# Fitting a minibinder to a tellurite resistance protein B-like target

A surface that mixes hydrocarbon with charged groups poses a chemical problem: a binder must shield the oily parts from water without stranding the charges. Here a helical, 64-residue minibinder faces such a site on a putative tellurite resistance protein B-like protein from Thermonema. All structures and outcomes are computed, and none has been confirmed by experiment.

Target sequence: MYPENLTVCMTPEEKEVLLLLEYAIFRYHGFDDNERERLENDAAAMHAQAQLEKVYAFVDDILQKTNQSEVAVFEATLRRIKEVFAQLPEERRLEYVIQVWNANKAKGYVTEIEAIAMLKVAKELGVQRGFVEYVRQKR

Starting binder: MTLFERLIKNGDEKSVELVKSIYKAQIDGYDREKSDKYIKELRERGFTADQIFQALQDYAEEIN

In silico complex, binder last:
């Protein structure tokens, strides 16, 4: 559970990019009804349903242009994350990575491909050490 | 002792090389196809998904 005193009021763009990352990770090995429900519940909890619609449109556009390439979706997501999250304080960047990790893990099983993707995200955001420490504490 | 350290201590040079290669290919780089090949090699050597992730975490901590 995140300490509530580390939570910052998210901008609409931060909500959009966080939801984009969740969606991209959920899709990496498929996207089932449990993952859809969880993503939509997360969006509703943040009052970000409009942002989620933009996320769906963004991903659909990439899939159409790249003939259903999930790798292309993830790479585009990384570019958006770096554009929006890189300027945030380290603690905030780590909090968002952990939030996505926990959302993905809540479905019960994490594949090596999803886990490696999360290590990559953490490295790109300069929070890999903190992420690994968090994962170890929760094992 | 971490899983990665155990692989080194036991002299399992191929598995150590594969873990480092996965990290270089996908975490340092952008070559998912090469990373997936190495992951498959570790799975064939008897590693579970969780063990592969543990070894990558161990390696990431060592080099950071």
């Amino acid at each position: 559970m995140y300490p509530e005193n580390l939570t910052v009021c998210m901008t609409p763009e931060e909500k959009e990019v966080l939801l984009l990352l969740e969606y991209a990770i959920f899709r990496y090995h498929g996207f089932d009804d449990n993952e859809r429900e969880r993503l939509e519940n997360d969006a509703a909890a943040m009052h970000a349903q409009a942002q989620l619609e933009k996320v769906y449109a963004f991903v659909d556009d990439i899939l159409q242009k790249t003939n259903q390439s999930e790798v292309a979706v993830f790479e585009a997501t990384l570019r958006r994350i770096k554009e929006v999250f890189a300027q945030l304080p380290e603690e905030r960047r780590l909090e968002y990575v952990i939030q996505v990790w926990n959302a993905n893990k809540a479905k019960g099983y994490v594949t090596e491909i999803e886990a490696i993707a999360m290590l990559k995200v953490a490295k790109e955001l300069g929070v890999q050490r903190g992420f690994v420490e968090y994962v170890r504490q929760k094992r | 002792m971490t899983l990665f350290e155990r692989l080194i201590k036991n002299g399992d040079e191929k598995s150590v090389e594969l873990v480092k290669s996965i990290y270089k290919a996908q975490i340092d780089g952008y070559d998912r196809e090469k990373s997936d090949k190495y992951i498959k090699e570790l799975r064939e050597r008897g590693f579970t998904a969780d063990q592969i992730f543990q070894a990558l975490q161990d390696y990431a901590e060592e080099i950071n």

Every swap is made in the binder, on the running best, which is initially the starting design.

## 1. D28Y

Binder D28, in helix 2, forms a salt bridge with target K123. Could D28Y give a tighter hold?

Result: No, the predicted hold is far looser. No reliable pose emerges, plausibly because tyrosine cannot replace the charge pairing.

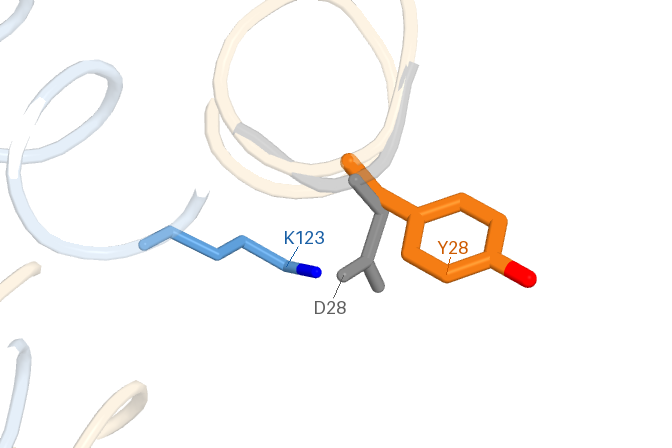
D28Y beside target K123, with the old side chain gray, the new one orange and target residues blue. The close-ups each come from a single predicted structure, whose polar contacts are dashed; only those that persist from model to model count as bonds in the text.

## 2. I22R/D36W

Binder I22 (helix 2) grazes target I116, and D36 (helix 3) grazes target I113. Is I22R/D36W predicted to improve on the running best?

Result: No, it is a large step backward. The model cannot place the binder confidently. Added charge or bulk near these isoleucines may interfere, but neither swap is isolated.

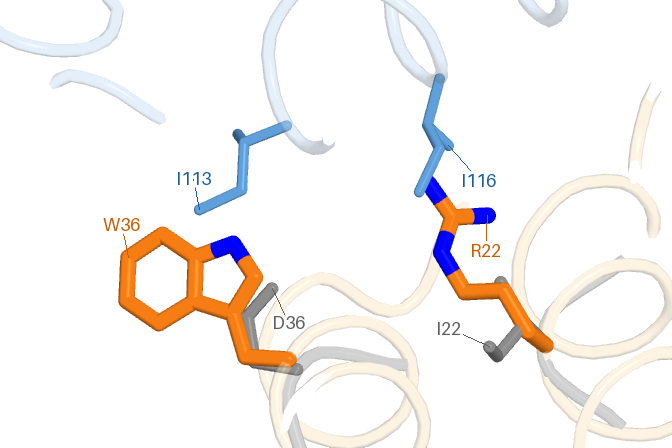
I22R/D36W laid onto the earlier pose, with target I113 and I116.

## 3. Y23W/A49L

Binder Y23 (helix 2) rests against target K123 and hydrogen-bonds to Q128; A49 (helix 4) touches target E112. Should Y23W/A49L leave binding intact, or change it?

Result: Predicted binding changes greatly for the worse. W23 meets target L119 and K123 but lacks the Q128 bond. L49 still touches E112, whose salt bridge with binder R43 disappears. Either swap could be responsible.

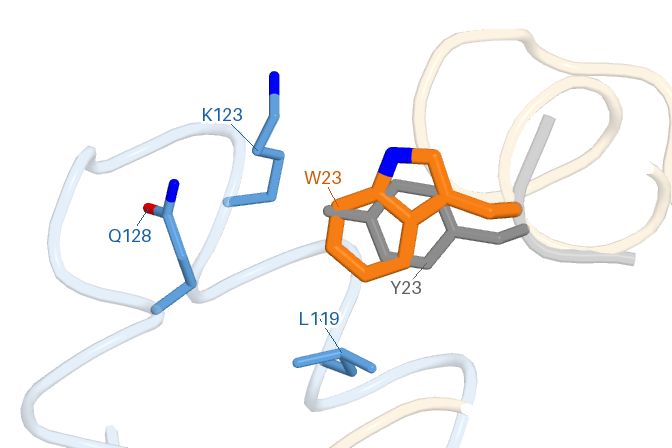
Y23W with target L119, K123 and Q128.

## 4. L18I

Binder L18, in helix 2, has no lasting target contact. Would L18I bind better or worse than the running best?

Result: Neither; predicted binding is about the same. I18 also stays clear of the target, which likely explains the tolerance. L18 is kept.

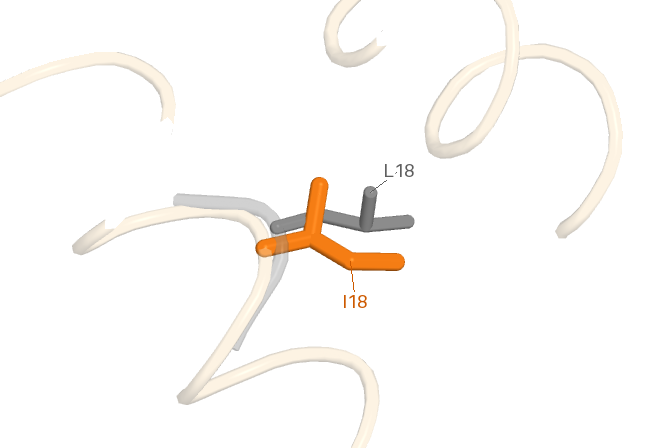
L18I, with no target residue near enough to draw.

## 5. L56N

Binder L56, in helix 4, leans on target I116. Does L56N compromise recognition?

Result: Yes, predicted recognition suffers severely. No dependable pose is found. A polar amide probably suits this spot poorly, since isoleucine offers it no hydrogen-bond partner.

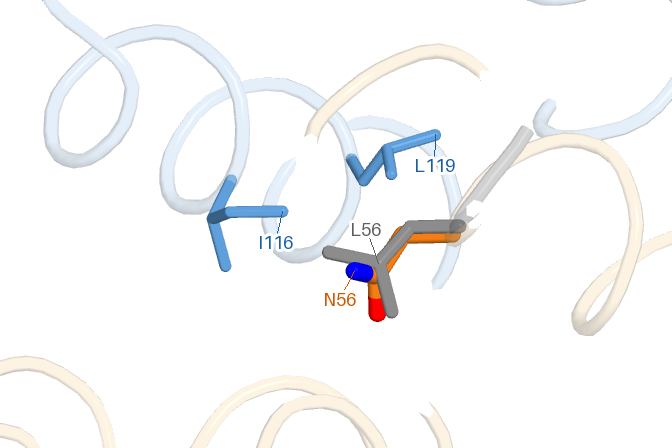
L56N with target I116 and L119.

## 6. Q54E/E61W

In binder helix 4, Q54 brushes target R139, while E61 touches target V132 and pairs with R136. Does Q54E/E61W strengthen binding?

Result: Yes, predicted binding strengthens, making this the running best. E54 still only brushes R139, but W61 spreads across target R129, V132, E133 and R136. Its broad ring may repay the lost salt bridge, though the swaps are not tested separately.

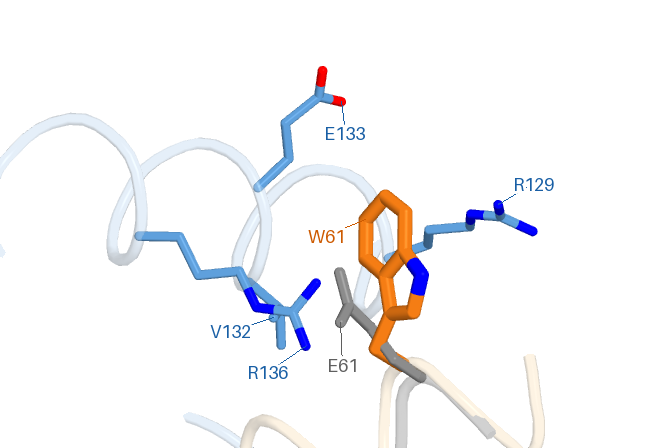
E61W with target R129, V132, E133 and R136.

## 7. I52V

Binder I52, in helix 4, makes no consistent contact with the target. Could I52V tighten the hold?

Result: No, the modelled hold stays similar. V52 makes none either, so the missing carbon probably costs little. I52 stays.

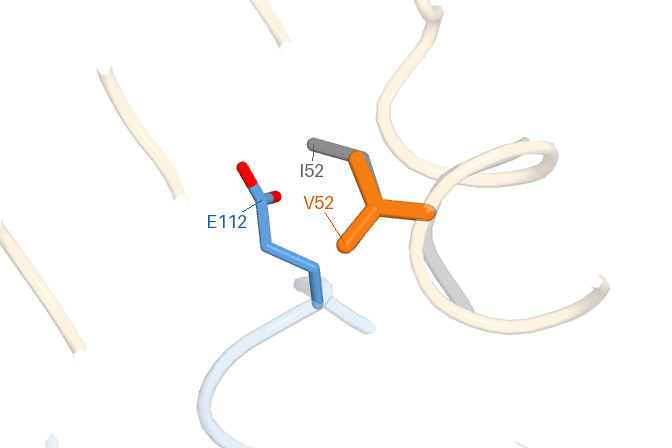
I52V with target E112 nearby.

## 8. G29D/A49F

The backbone of binder G29, in a loop, hydrogen-bonds to target K120; A49 touches target E112. Is G29D/A49F a predicted improvement?

Result: No, a step backward. F49 reaches target E112, A115 and I116, but D29 has no stable contact, and binder Q26 also loses its backbone bond to K120. The loop may need glycine's flexibility, or the new ring may shift the fit.

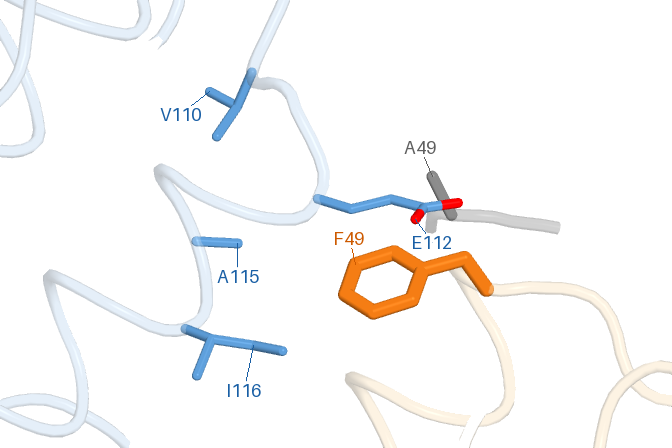
A49F with target V110, E112, A115 and I116.

## 9. Y23F/Y30F

Binder Y23 contacts target K123 and hydrogen-bonds to Q128; Y30, in the loop, lies against target K120. Should Y23F/Y30F preserve binding, or change it?

Result: Predicted binding becomes much worse. F30 adds target E75 and L78 to its contacts, but F23 only skims K123 and Q128. As in design 3, the Q128 bond is gone, suggesting that Y23's hydroxyl matters, although both designs include a second swap.

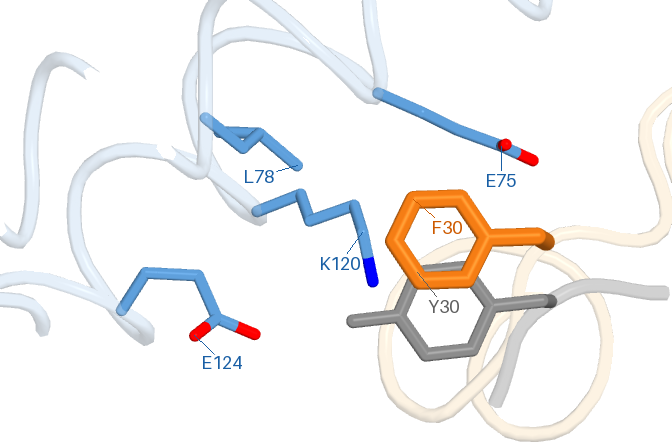
Y30F with target E75, L78, K120 and E124.

## 10. L56I

Binder L56 sits against target I116. Would L56I bind better or worse?

Result: Neither; predicted binding is roughly equal, and L56 remains. I56 keeps the I116 contact, though binder F53 slips off target L119 and V135. The contrast with asparagine suggests that nonpolar character matters more here than exact shape.

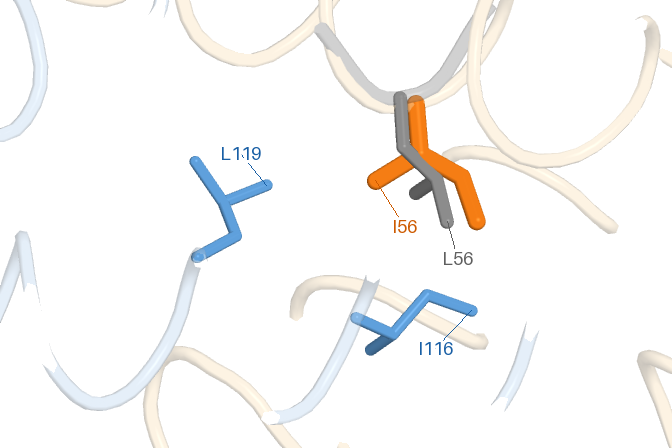
L56I with target I116 and L119.

## 11. Q57M

Binder Q57, in helix 4, touches target V132. Does Q57M compromise recognition?

Result: No, predicted recognition improves, and this becomes the running best. M57 contacts target L119, V132 and V135, while binder F53 gives up V135. Flexible, nonpolar methionine likely fits this oily patch better than an amide does.

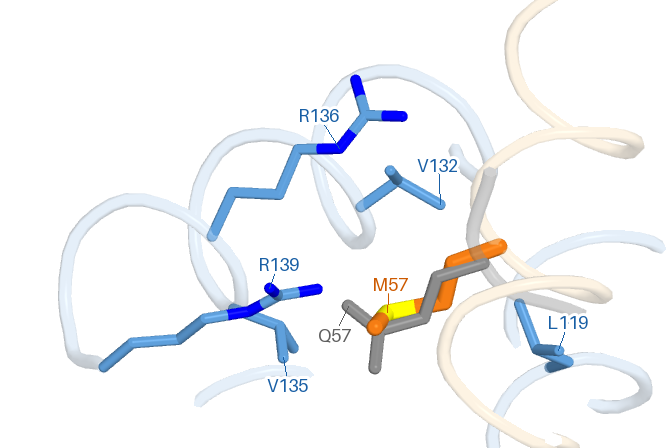
Q57M with target L119, V132, V135, R136 and R139.

## 12. I27V/D58E

Binder I27 (helix 2) contacts target I116, L119 and K123, and its backbone bonds to K120. D58 (helix 4) pairs with target R136. Does I27V/D58E strengthen the hold?

Result: No, predicted binding weakens. V27 no longer reaches I116, E58 loses the salt bridge, and binder W61 leaves E133 and R136. Side-chain length may matter at either position, even when the chemistry is conserved.

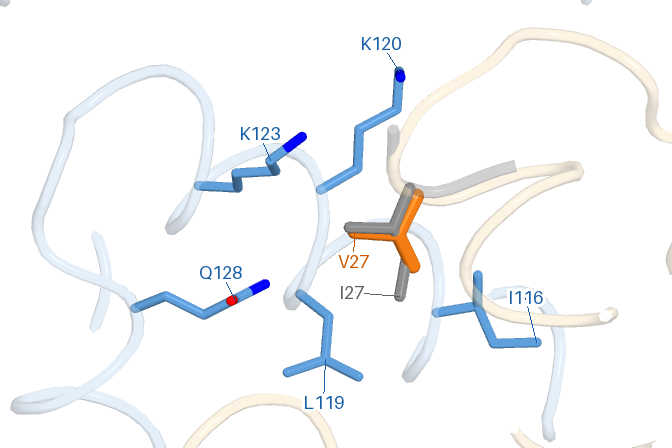
I27V with target I116, L119, K120, K123 and Q128.

## 13. D28Y/R43E

Binder D28 and R43 (helix 3) form salt bridges with target K123 and E112, respectively. Could D28Y/R43E give a tighter hold?

Result: No, the computed hold is much looser. Y28 lies against K123 without pairing charges, and E43 puts a negative charge near E112. D28Y alone is very damaging in design 1, so it could account for this loss.

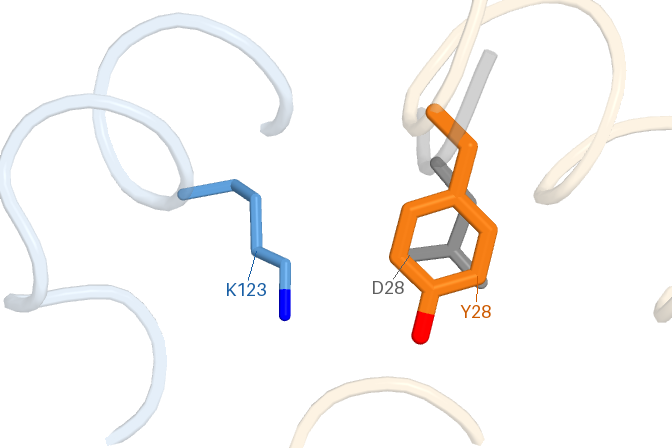
D28Y with target K123.

## 14. Y30N/D36L

Binder Y30 touches target K120, while D36 has no persistent contact. Is Y30N/D36L predicted to improve on the running best?

Result: Yes, and it becomes the running best. N30 keeps the K120 contact, and L36 settles against target I113. Binder Q26 trades its K120 bond for one to the I113 backbone. Covering I113 with leucine plausibly helps, but the credit belongs to the pair.

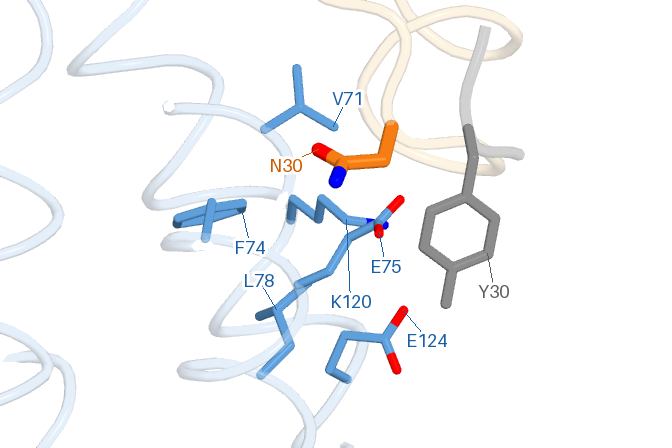
Y30N with target V71, F74, E75, L78, K120 and E124.

## 15. A49P/L56A

Binder A49 touches target E112, and L56 touches target I116. Should A49P/L56A leave binding intact, or change it?

Result: Predicted binding changes for the worse. P49 retains E112, but A56 hardly reaches I116 or L119, and binder Q26 loses its I113 bond. Alanine may be too small to fill the space, or proline may disturb helix 4.

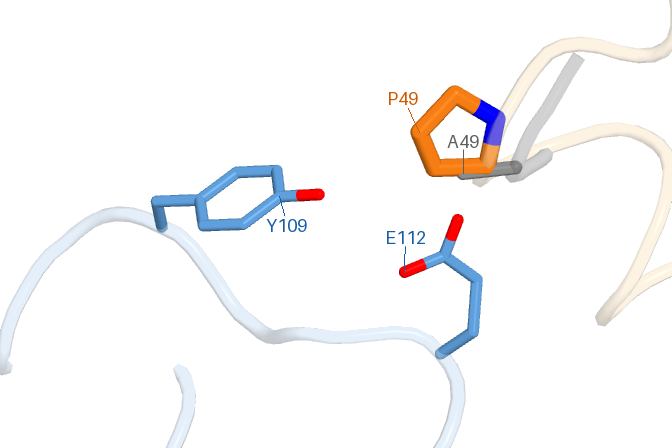
A49P with target Y109 and E112.

## 16. R43E

Binder R43 forms a salt bridge with target E112. Would R43E bind better or worse?

Result: Neither; predicted binding is about the same, and R43 stays. E43 sits near the like-charged E112, and binder R32 gains a contact with target E70. These contacts do not clearly explain the tolerance, but the outcome points to D28Y as the main liability in design 13.

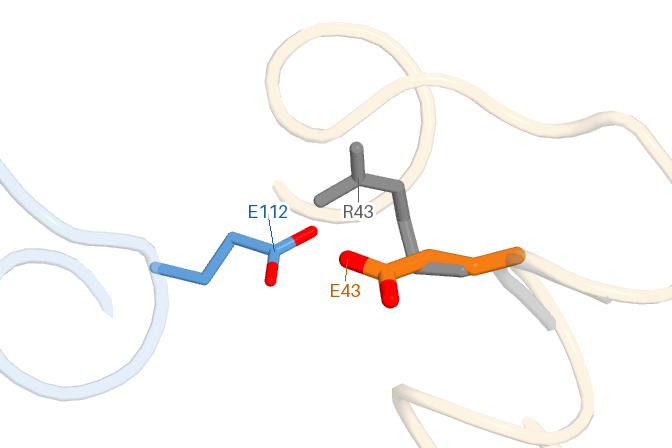
R43E with target E112.

## What this target wants

The overall best is design 14, which carries Y30N/D36L/Q54E/Q57M/E61W. It has a confidently modelled interface and is predicted to bind far better than the start.

Final binder: MTLFERLIKNGDEKSVELVKSIYKAQIDGNDREKSLKYIKELRERGFTADQIFEALMDYAWEIN

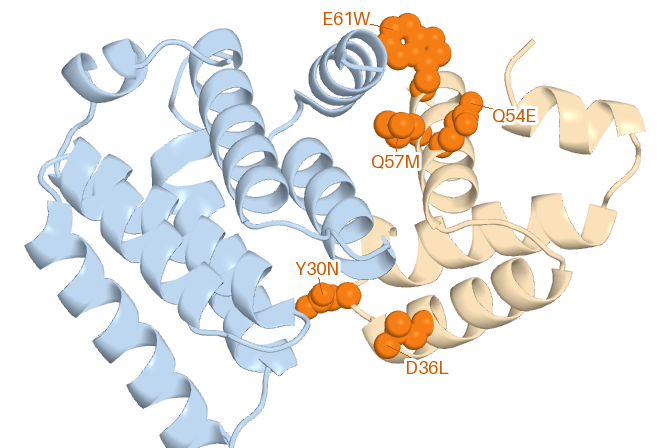
The final complex, with the target pale blue, the binder pale orange and the side chains that differ from the start as orange spheres.

The predictions favor nonpolar cover over target I113, I116, L119, V132 and V135. Binder I27, L36, I39, F53, L56 and M57 provide it, with W61 extending the covered surface. Methionine at binder position 57 is the clearest single gain, and position 56 accepts leucine or isoleucine.

Around that patch, they favor an acid at binder position 28 for target K123, tyrosine at 23 for target Q128, and glycine at 29 for target K120, though the last two rest on paired swaps. In the final model, binder D58 and E54 also pair with target R136 and R139. Salt bridges appear unequal in value, since binder R43 tolerates charge reversal.

The clearest things to avoid are tyrosine at binder position 28 and a polar amide at 56. On evidence from pairs alone, the predictions also discourage shortening I27 or L56, lengthening D58, replacing A49, and combining arginine at 22 with tryptophan at 36.